User: The target is a cupin type-2 domain-containing protein from Actinomycetes, possibly just one domain of it, and the binder is an antibody Fv.

Target sequence: MTESVVRVTLLEQSLPDTAVGTVQVRRITLQPDVAGGPHHHNGPVFGSIESGSVFFQVDGGSPTILRAGDVFYEPADTLIDRFDATSEGVTFLGYFLVGPDQAPELTPGPPVVELLPHTEGP

Starting binder: VH: QVQLVQSGAEVKKPGASVKVSCKASGYTFTKFFIHWVRQAPGQGLEWMGRINPKNGATKYAPRLQDRVTMTRDTSTSTVYMELSSLRSEDTAVYYCARFDHGRPNDYWGQGTTVTVSS VL: DVVMTQSPLSLPVTLGQPASISCKSSQSLENRFGDSFLHWFQQRPGQSPRRLIYKVSKRDSGVPDRFSGSGSGTDFTLKISRVEAEDVGVYYCMQSSHDLYTFGQGTRLEIK

In silico complex, binder last:
Amino acid sequence: MTESVVRVTLLEQSLPDTAVGTVQVRRITLQPDVAGGPHHHNGPVFGSIESGSVFFQVDGGSPTILRAGDVFYEPADTLIDRFDATSEGVTFLGYFLVGPDQAPELTPGPPVVELLPHTEGP
Amino acid sequence: QVQLVQSGAEVKKPGASVKVSCKASGYTFTKFFIHWVRQAPGQGLEWMGRINPKNGATKYAPRLQDRVTMTRDTSTSTVYMELSSLRSEDTAVYYCARFDHGRPNDYWGQGTTVTVSS
Amino acid sequence: DVVMTQSPLSLPVTLGQPASISCKSSQSLENRFGDSFLHWFQQRPGQSPRRLIYKVSKRDSGVPDRFSGSGSGTDFTLKISRVEAEDVGVYYCMQSSHDLYTFGQGTRLEIK
Repeated sequence: MTESVVRVTLLEQSLPDTAVGTVQVRRITLQPDVAGGPHHHNGPVFGSIESGSVFFQVDGGSPTILRAGDVFYEPADTLIDRFDATSEGVTFLGYFLVGPDQAPELTPGPPVVELLPHTEGP
Repeated sequence: QVQLVQSGAEVKKPGASVKVSCKASGYTFTKFFIHWVRQAPGQGLEWMGRINPKNGATKYAPRLQDRVTMTRDTSTSTVYMELSSLRSEDTAVYYCARFDHGRPNDYWGQGTTVTVSS
Repeated sequence: DVVMTQSPLSLPVTLGQPASISCKSSQSLENRFGDSFLHWFQQRPGQSPRRLIYKVSKRDSGVPDRFSGSGSGTDFTLKISRVEAEDVGVYYCMQSSHDLYTFGQGTRLEIK
């Protein structure tokens, strides 16, 4: 490419119509072969792999390996089956979107939604 | 109300296998992991592994990995734990449990006594 | 594996007096978000275990407020401010910060 400006869209993701009050950005390193394990977050997560690679799988979908330069999305309140460093380890930026006065959370295991109020029939 | 009801006591010989069932009721079966924990007589609790009932995915404790198999049947809301090549040290009460790491309350089955003797 | 070490293993206590149980892990229990998933279970004689405390310091529903948990990193404590007769049993810490879960060896609480 000899153009002075080059743009490539890596990800475009629609989000639910919810208030975002805080975006927290972290650089996180998992040492080689460290398994993050199944988990969920209290808000959407976007990320960018800086170095190494990670096994990535969302809610029973197709597993993949993310490498340096790849971007990813973890939906809020959704099981992330895998986020496990390969033998190379992984360093990534995580962008955590939460509501006002909330901190980003990571909870092992699947999300649990409260039961909806049941409707009394006529 | 959440209930986990386990199958009855078993007596086995060394080298045999045992399969313990855990029937869940009172909640959406596929939304929670089920864990298996055992307790040898007079001893502490040992985590054996877990299963995701939604897709059947498992994780096992390394000490048991070669001998334990966990499965589920979503049509009956039942999980199973099978332990093969039984030894006398596998004599224990085996529990299934549902617990969440970031939310209140856990639920345990009543326990299943497995006795391995010659 | 993360080894969880409790002390004391046997804890005789006079009714109405405080009790304290230590749990130490062989590795930090802080996950990549800085949260620790350290839990406390009670097993009364002849019963299945019951969780009392989750995520270091949060009480499960119906657990009396005389039970409290604290700690960070590798060092955690369960406290009972005033021991009652119903508190007799074995107490276990358990970690789920690492994907291979492990229990402490247990602390037997008895009334003197």

Where is the binding site?

Advisor: It spans strands and loops, including target I28, P38, H41 and the stretch from P104 to V112. All structures and binding outcomes here are computed, not measured. Binder residues carry HC or LC for heavy or light chain, and unprefixed residues are the target's. Numbering is sequential along each chain, with no antibody scheme.

User: Tell me whether the LC R32Y+S96A+S97T variant gains or loses affinity.

Advisor: It gains predicted affinity and becomes the parent sequence, the reference for the next step. In CDR-L1, LC R32 rests against I28 and L106 and hydrogen-bonds to H39. Tyrosine keeps that packing and trades the bond for a backbone hydrogen bond with R26. In CDR-L3, LC 96 only grazes P108 before and after, and LC 97 makes no lasting contact. The mutations arrive together, so none can take the credit alone.

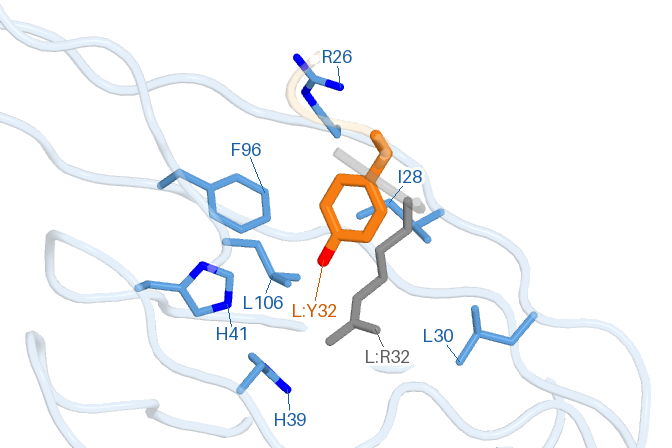
LC R32Y near target R26, I28, H39 and L106, with the old side chain gray, the new one orange and target residues blue. Dashes in these pictures mark polar contacts in a single prediction; only those that persist from model to model count as bonds in the text.

User: Is LC F37L a neutral change as far as binding goes?

Advisor: No, it's predicted to be highly detrimental. This CDR-L1 phenylalanine lies along the strand residues L106, T107 and P108, whereas leucine reaches only P108. The binder shifts, and although LC Y32 picks up G36, hydrogen bonds to R26, D59 and L106 disappear. The broad ring probably helps seat the binder on this strand.

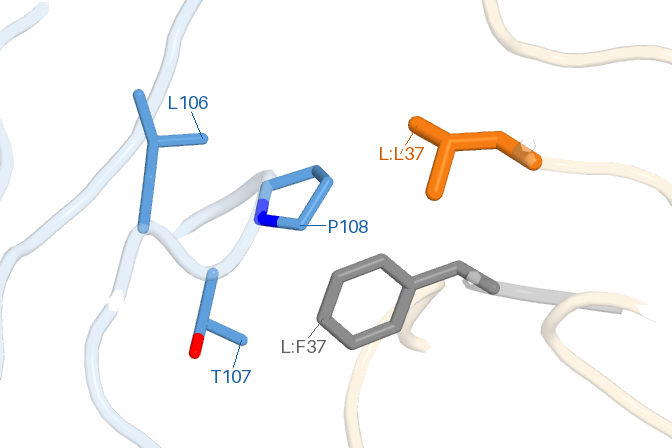
LC F37L beside target L106, T107 and P108.

User: Imagine a binder that differs from the parent sequence only by LC Y32E. How would its affinity compare?

Advisor: Predicted affinity is comparable, and tyrosine stays. Glutamate keeps the backbone hydrogen bond with R26 but gives up packing against I28 and L106, and LC F37 also loses L106. A new hydrogen bond from HC N55 to D81 may partly compensate.

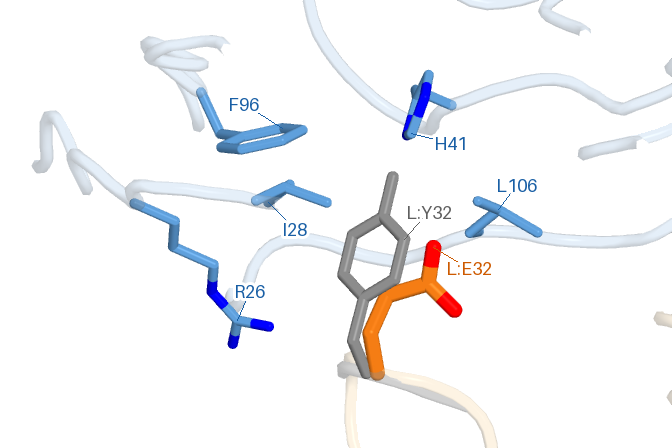
LC Y32E among target R26, I28 and L106.

User: Rate LC F33Y as positive, negative or null for affinity.

Advisor: Strongly negative, by prediction. In CDR-L1, LC F33 nestles among R26, H41, F96, P104, E105 and L106. Tyrosine keeps all but R26 and adds a hydrogen bond to H41. Elsewhere, HC K54 loses its bond to the D59 backbone and HC D100 leaves V112. The hydroxyl may be hard to accommodate here, and burying a polar group can cost more than its hydrogen bond repays.

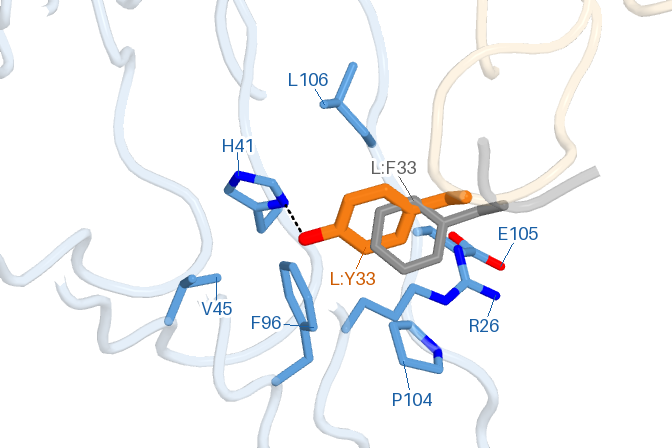
LC F33Y with target R26, H41, F96 and P104.

User: Were the binder to carry HC H101I, how would it fare?

Advisor: It is expected to bind far worse than the parent sequence. The histidine, in CDR-H3, sits against P108. The variant cannot be placed reliably on the target, so there are no new contacts to explain the loss.

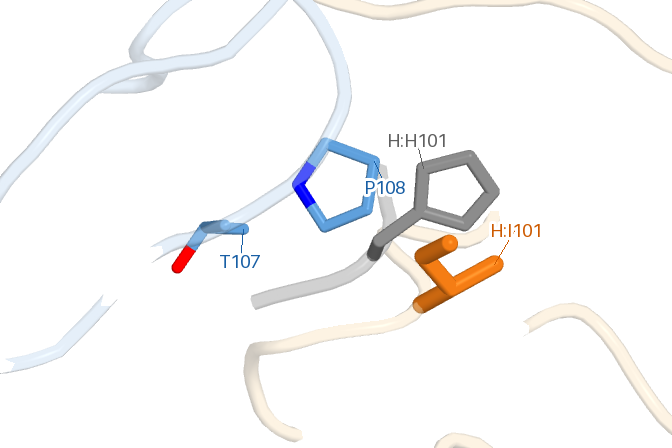
HC H101I beside target T107 and P108.

User: Does LC F33M+D35N+D99K gain or lose affinity?

Advisor: Neither; modelled affinity is about unchanged, and the set is not kept. LC M33 retains F96, P104 and L106, loses H41 and E105, and meets R26 through a backbone hydrogen bond. In CDR-L1, LC N35 removes a negative charge near E105, touches that residue and bonds to the L106 backbone. In CDR-L3, LC D99 only brushes G37 and P38, while lysine contacts A35 and G37 and forms a salt bridge with D84.

LC K55 also pairs with E105, but HC R50 loses P38, and HC K54 and LC Y32 lose hydrogen bonds. Gains and losses may cancel.

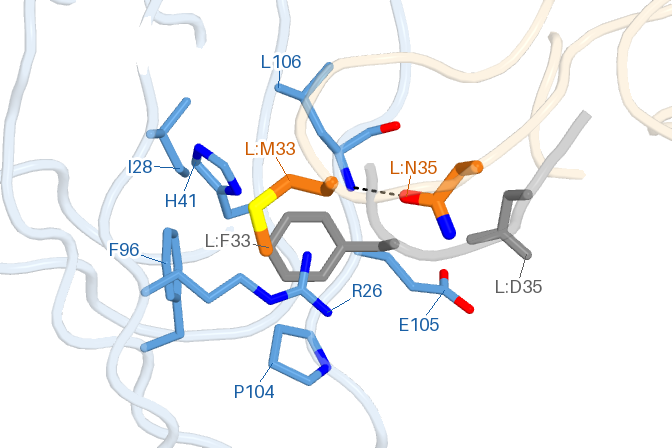
LC F33M+D35N near target R26, F96, P104, E105 and L106.

User: Is LC F33L neutral for binding?

Advisor: No, it's predicted to be beneficial, and it joins the parent sequence. Leucine keeps the phenylalanine's neighbours except H41. Around it, LC N31 settles against L106, LC Y32 reaches F92 and LC D35 bonds to the L106 backbone, though HC K54 loses its bond to the D59 backbone. A smaller nonpolar side chain seems to let the whole loop fit more closely, which is consistent with the bulkier tyrosine faring badly.

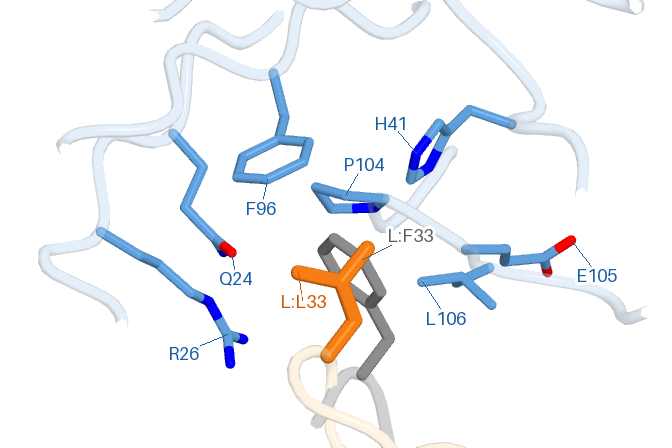
LC F33L among target R26, H41, F96, P104 and L106.

User: Imagine this updated parent sequence with only HC H101I added. How would affinity compare?

Advisor: Computed affinity is again much lower. This time isoleucine is placed against P108, just as histidine is, so the contacts don't explain the drop. Possibly a flat ring suits the proline's face better than a branched chain does.

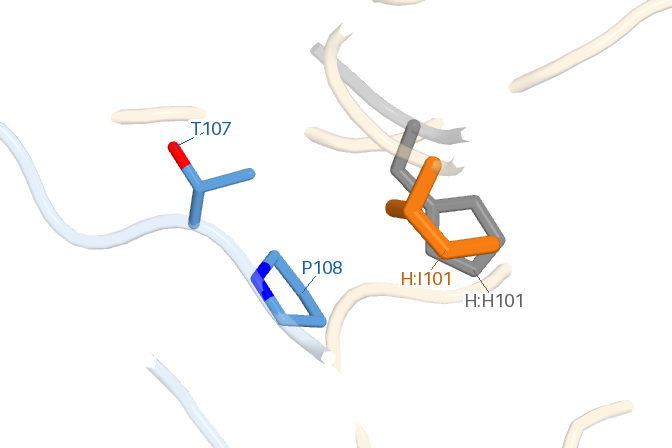
HC H101I next to target T107 and P108.

User: Rate HC R50W as positive, negative or null.

Advisor: Null, going by the prediction, so arginine stays. Either side chain at this CDR-H2 position leans on P38. LC D99 gains contact with A35 while HC F33 loses G109. Covering the proline appears not to require a positive charge.

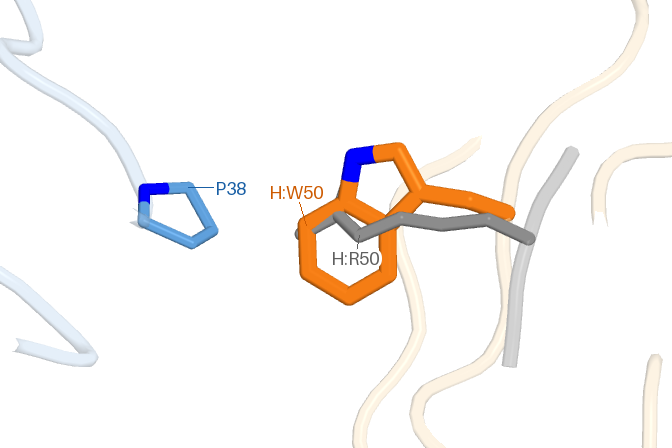
HC R50W beside target P38.

User: Were the binder to carry HC F33L, how would it fare against the parent sequence?

Advisor: Far worse, in predicted binding. This CDR-H1 phenylalanine spans P38, L79, G109 and P110, and leucine holds only P110. HC R50 also loses P38, and the salt bridge from HC K54 to D59 breaks, although HC K31 gains V113 and LC L33 a backbone bond with R26. The ring probably bridges separate target loops in a way leucine cannot.

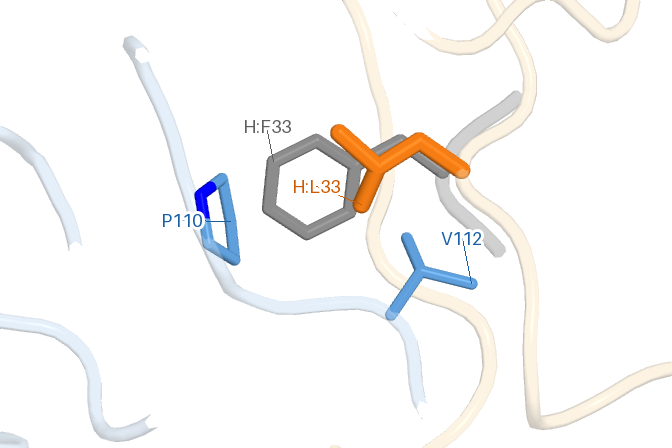
HC F33L near target P110 and V112, with the old binder laid onto the new pose.

User: Tell me whether LC Y32W gains or loses affinity.

Advisor: Neither, as modelled, and tyrosine is retained. It now touches I28, L30, F92 and L106. Tryptophan exchanges F92 for G36, H39 and F83 and adds a backbone hydrogen bond with R26. There seems to be room for a larger ring, but wider contact brings no evident reward.

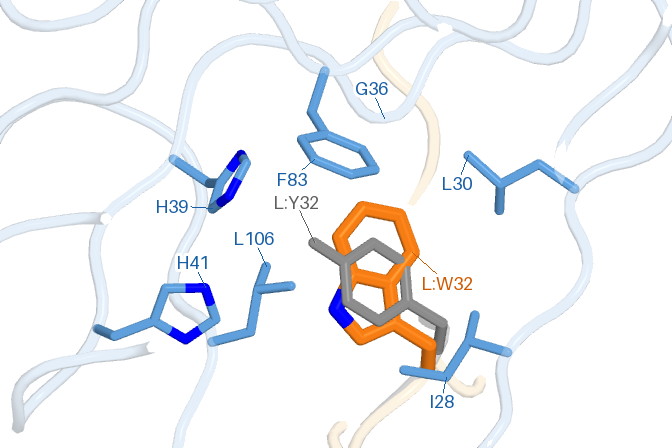
LC Y32W among target I28, L30, G36, H39, F83 and L106.

User: Is LC F37M a neutral change?

Advisor: No, it's expected to weaken binding. Like leucine, methionine keeps P108 but lets go of L106 and T107. Both replacements are hydrophobic, which suggests that this strand favors the ring's size and flat shape as well.

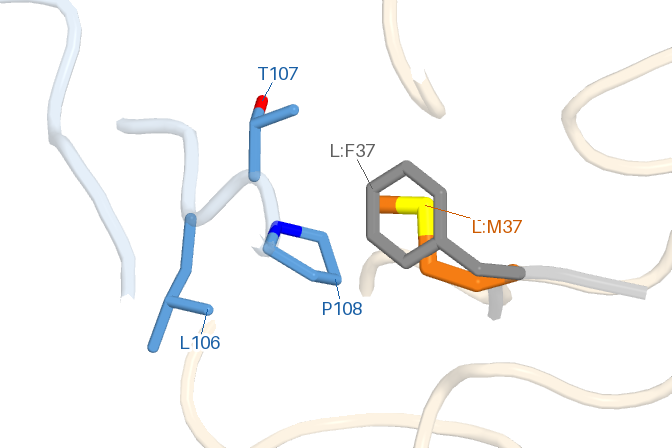
LC F37M alongside target L106, T107 and P108.

User: Suppose the only difference from the parent sequence is LC D35F. How would affinity compare?

Advisor: Predicted affinity is higher, and the mutation is carried forward. Aspartate's hydrogen bond to the L106 backbone gives way to phenylalanine lying against E105. LC Y32 also gains F96, and LC D99 forms a backbone-to-backbone hydrogen bond with A35. The benefit may come from removing a negative charge beside a glutamate, from the added contacts, or both.

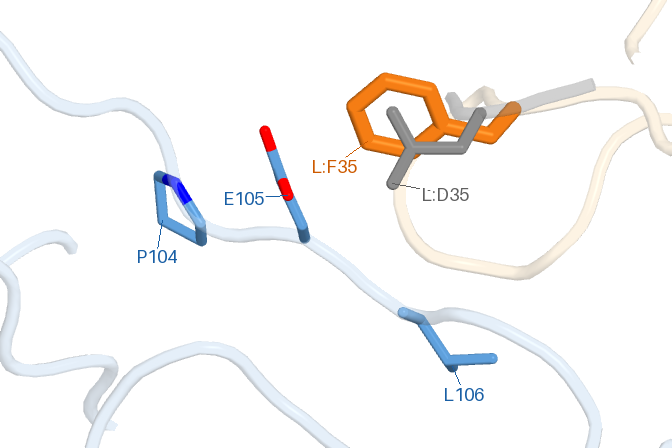
LC D35F beside target P104, E105 and L106.

User: Rate LC D99S as positive, negative or null.

Advisor: Negative, by a large predicted margin. The aspartate sits near the like-charged D84, but it also has that backbone bond with A35 and rests on G37. Serine merely skims A35, while HC R50 loses P38 and LC Y32 loses F96. Losing the hold on this target loop apparently outweighs any relief from repulsion.

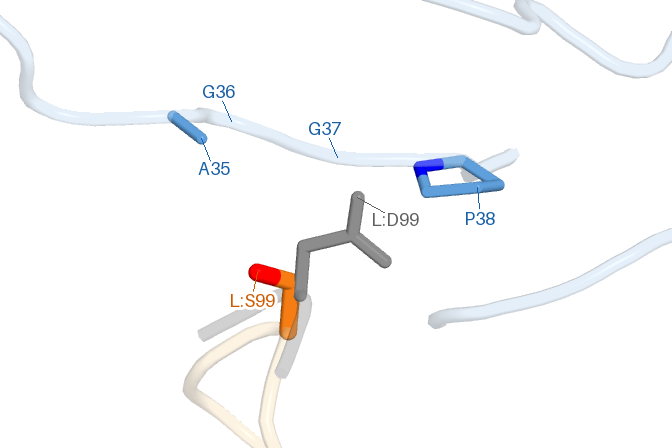
LC D99S near target A35, G36, G37 and P38.

User: How would the binder fare were it to carry LC F35I?

Advisor: It is expected to bind on par with the parent sequence, which stays as it is. Isoleucine makes only glancing contact with P104, E105 and L106, so the phenylalanine's packing against E105 seems dispensable.

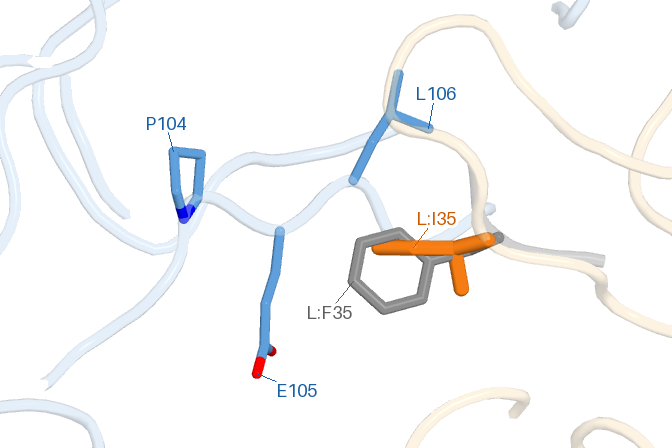
LC F35I near target P104, E105 and L106.

User: Does LC F35M gain or lose affinity?

Advisor: Neither; computed affinity is roughly unchanged, so phenylalanine remains. Methionine keeps E105 and adds L106, and LC Y32 regains its backbone bond with R26. With such different shapes performing alike, the gain from LC D35F probably owes more to replacing the aspartate than to a particular fit.

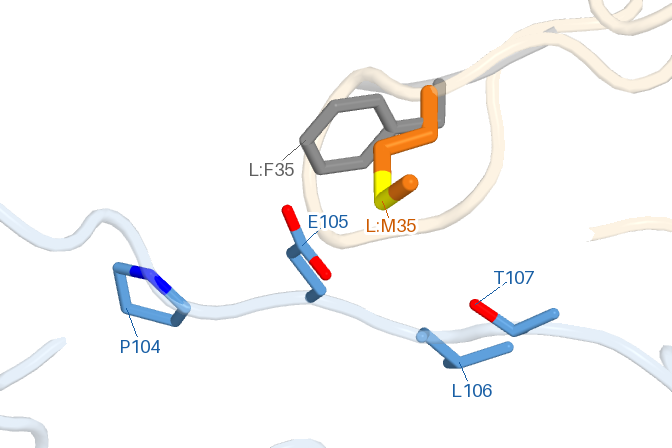
LC F35M with target P104, E105, L106 and T107.

User: Imagine the present parent sequence with LC Y32E alone. How would its affinity compare?

Advisor: It is predicted to be much lower. Tyrosine here contacts I28, L30, H41, F92, F96 and L106. Glutamate keeps only I28 and L106, adding a backbone bond with R26. LC N31 also stops packing against L106, and LC D99 loses its hold on A35 and G37. The same mutation is neutral before LC F33L and LC D35F are in place. With them, tyrosine engages more of this largely hydrophobic patch, so a charged replacement probably has more to lose.

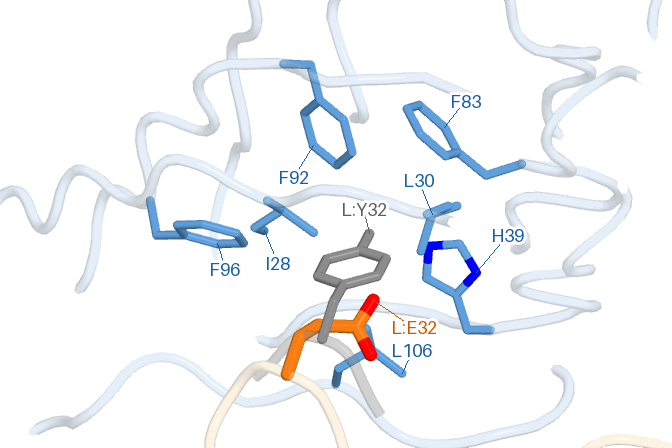
LC Y32E among target I28, L30, F92, F96 and L106.

User: Which design ranks best overall?

Advisor: The one carrying LC R32Y+F33L+D35F+S96A+S97T, with HC unchanged. It is predicted to bind far better than the start, and its interface is modelled with confidence.

Its sequence: VH: QVQLVQSGAEVKKPGASVKVSCKASGYTFTKFFIHWVRQAPGQGLEWMGRINPKNGATKYAPRLQDRVTMTRDTSTSTVYMELSSLRSEDTAVYYCARFDHGRPNDYWGQGTTVTVSS VL: DVVMTQSPLSLPVTLGQPASISCKSSQSLENYLGFSFLHWFQQRPGQSPRRLIYKVSKRDSGVPDRFSGSGSGTDFTLKISRVEAEDVGVYYCMQATHDLYTFGQGTRLEIK

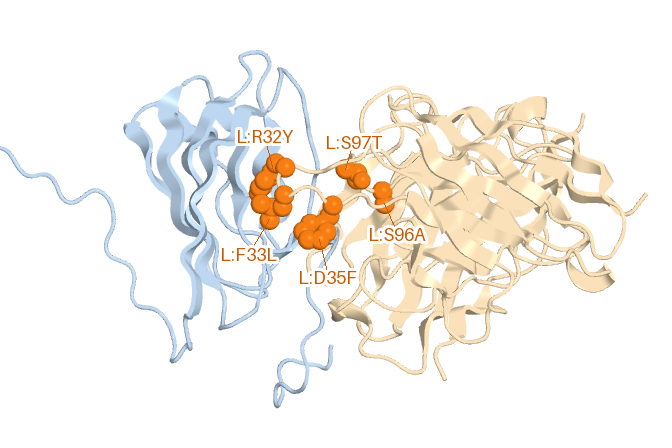
The whole final complex, with the target pale blue, the binder pale orange and side chains that differ from the start as orange spheres.

User: What does this target want from a binder?

Advisor: The predictions favor a CDR-L1 that presents nonpolar side chains around target L106. That means tyrosine or tryptophan at LC 32 facing I28 and L30, leucine at LC 33 beside F96 and P104, and phenylalanine at LC 37 along L106 to P108. At LC 35, next to E105, phenylalanine, isoleucine and methionine serve about equally.

They also favor rings against the target's prolines, with HC F33 on P38 and P110 and HC H101 on P108. LC D99 holds the A35 to G37 loop, and HC 50 accepts arginine or tungsten-free aromatic bulk in the form of tryptophan. HC K54 pairs with D59 and HC R103 covers V112, though no step tests either.

The changes predicted to hurt, and so to avoid, are aliphatic replacements for the rings at HC 33, HC 101 and LC 37, tyrosine at LC 33, serine at LC 99, aspartate at LC 35, and glutamate at LC 32 once its neighbours are in their final form.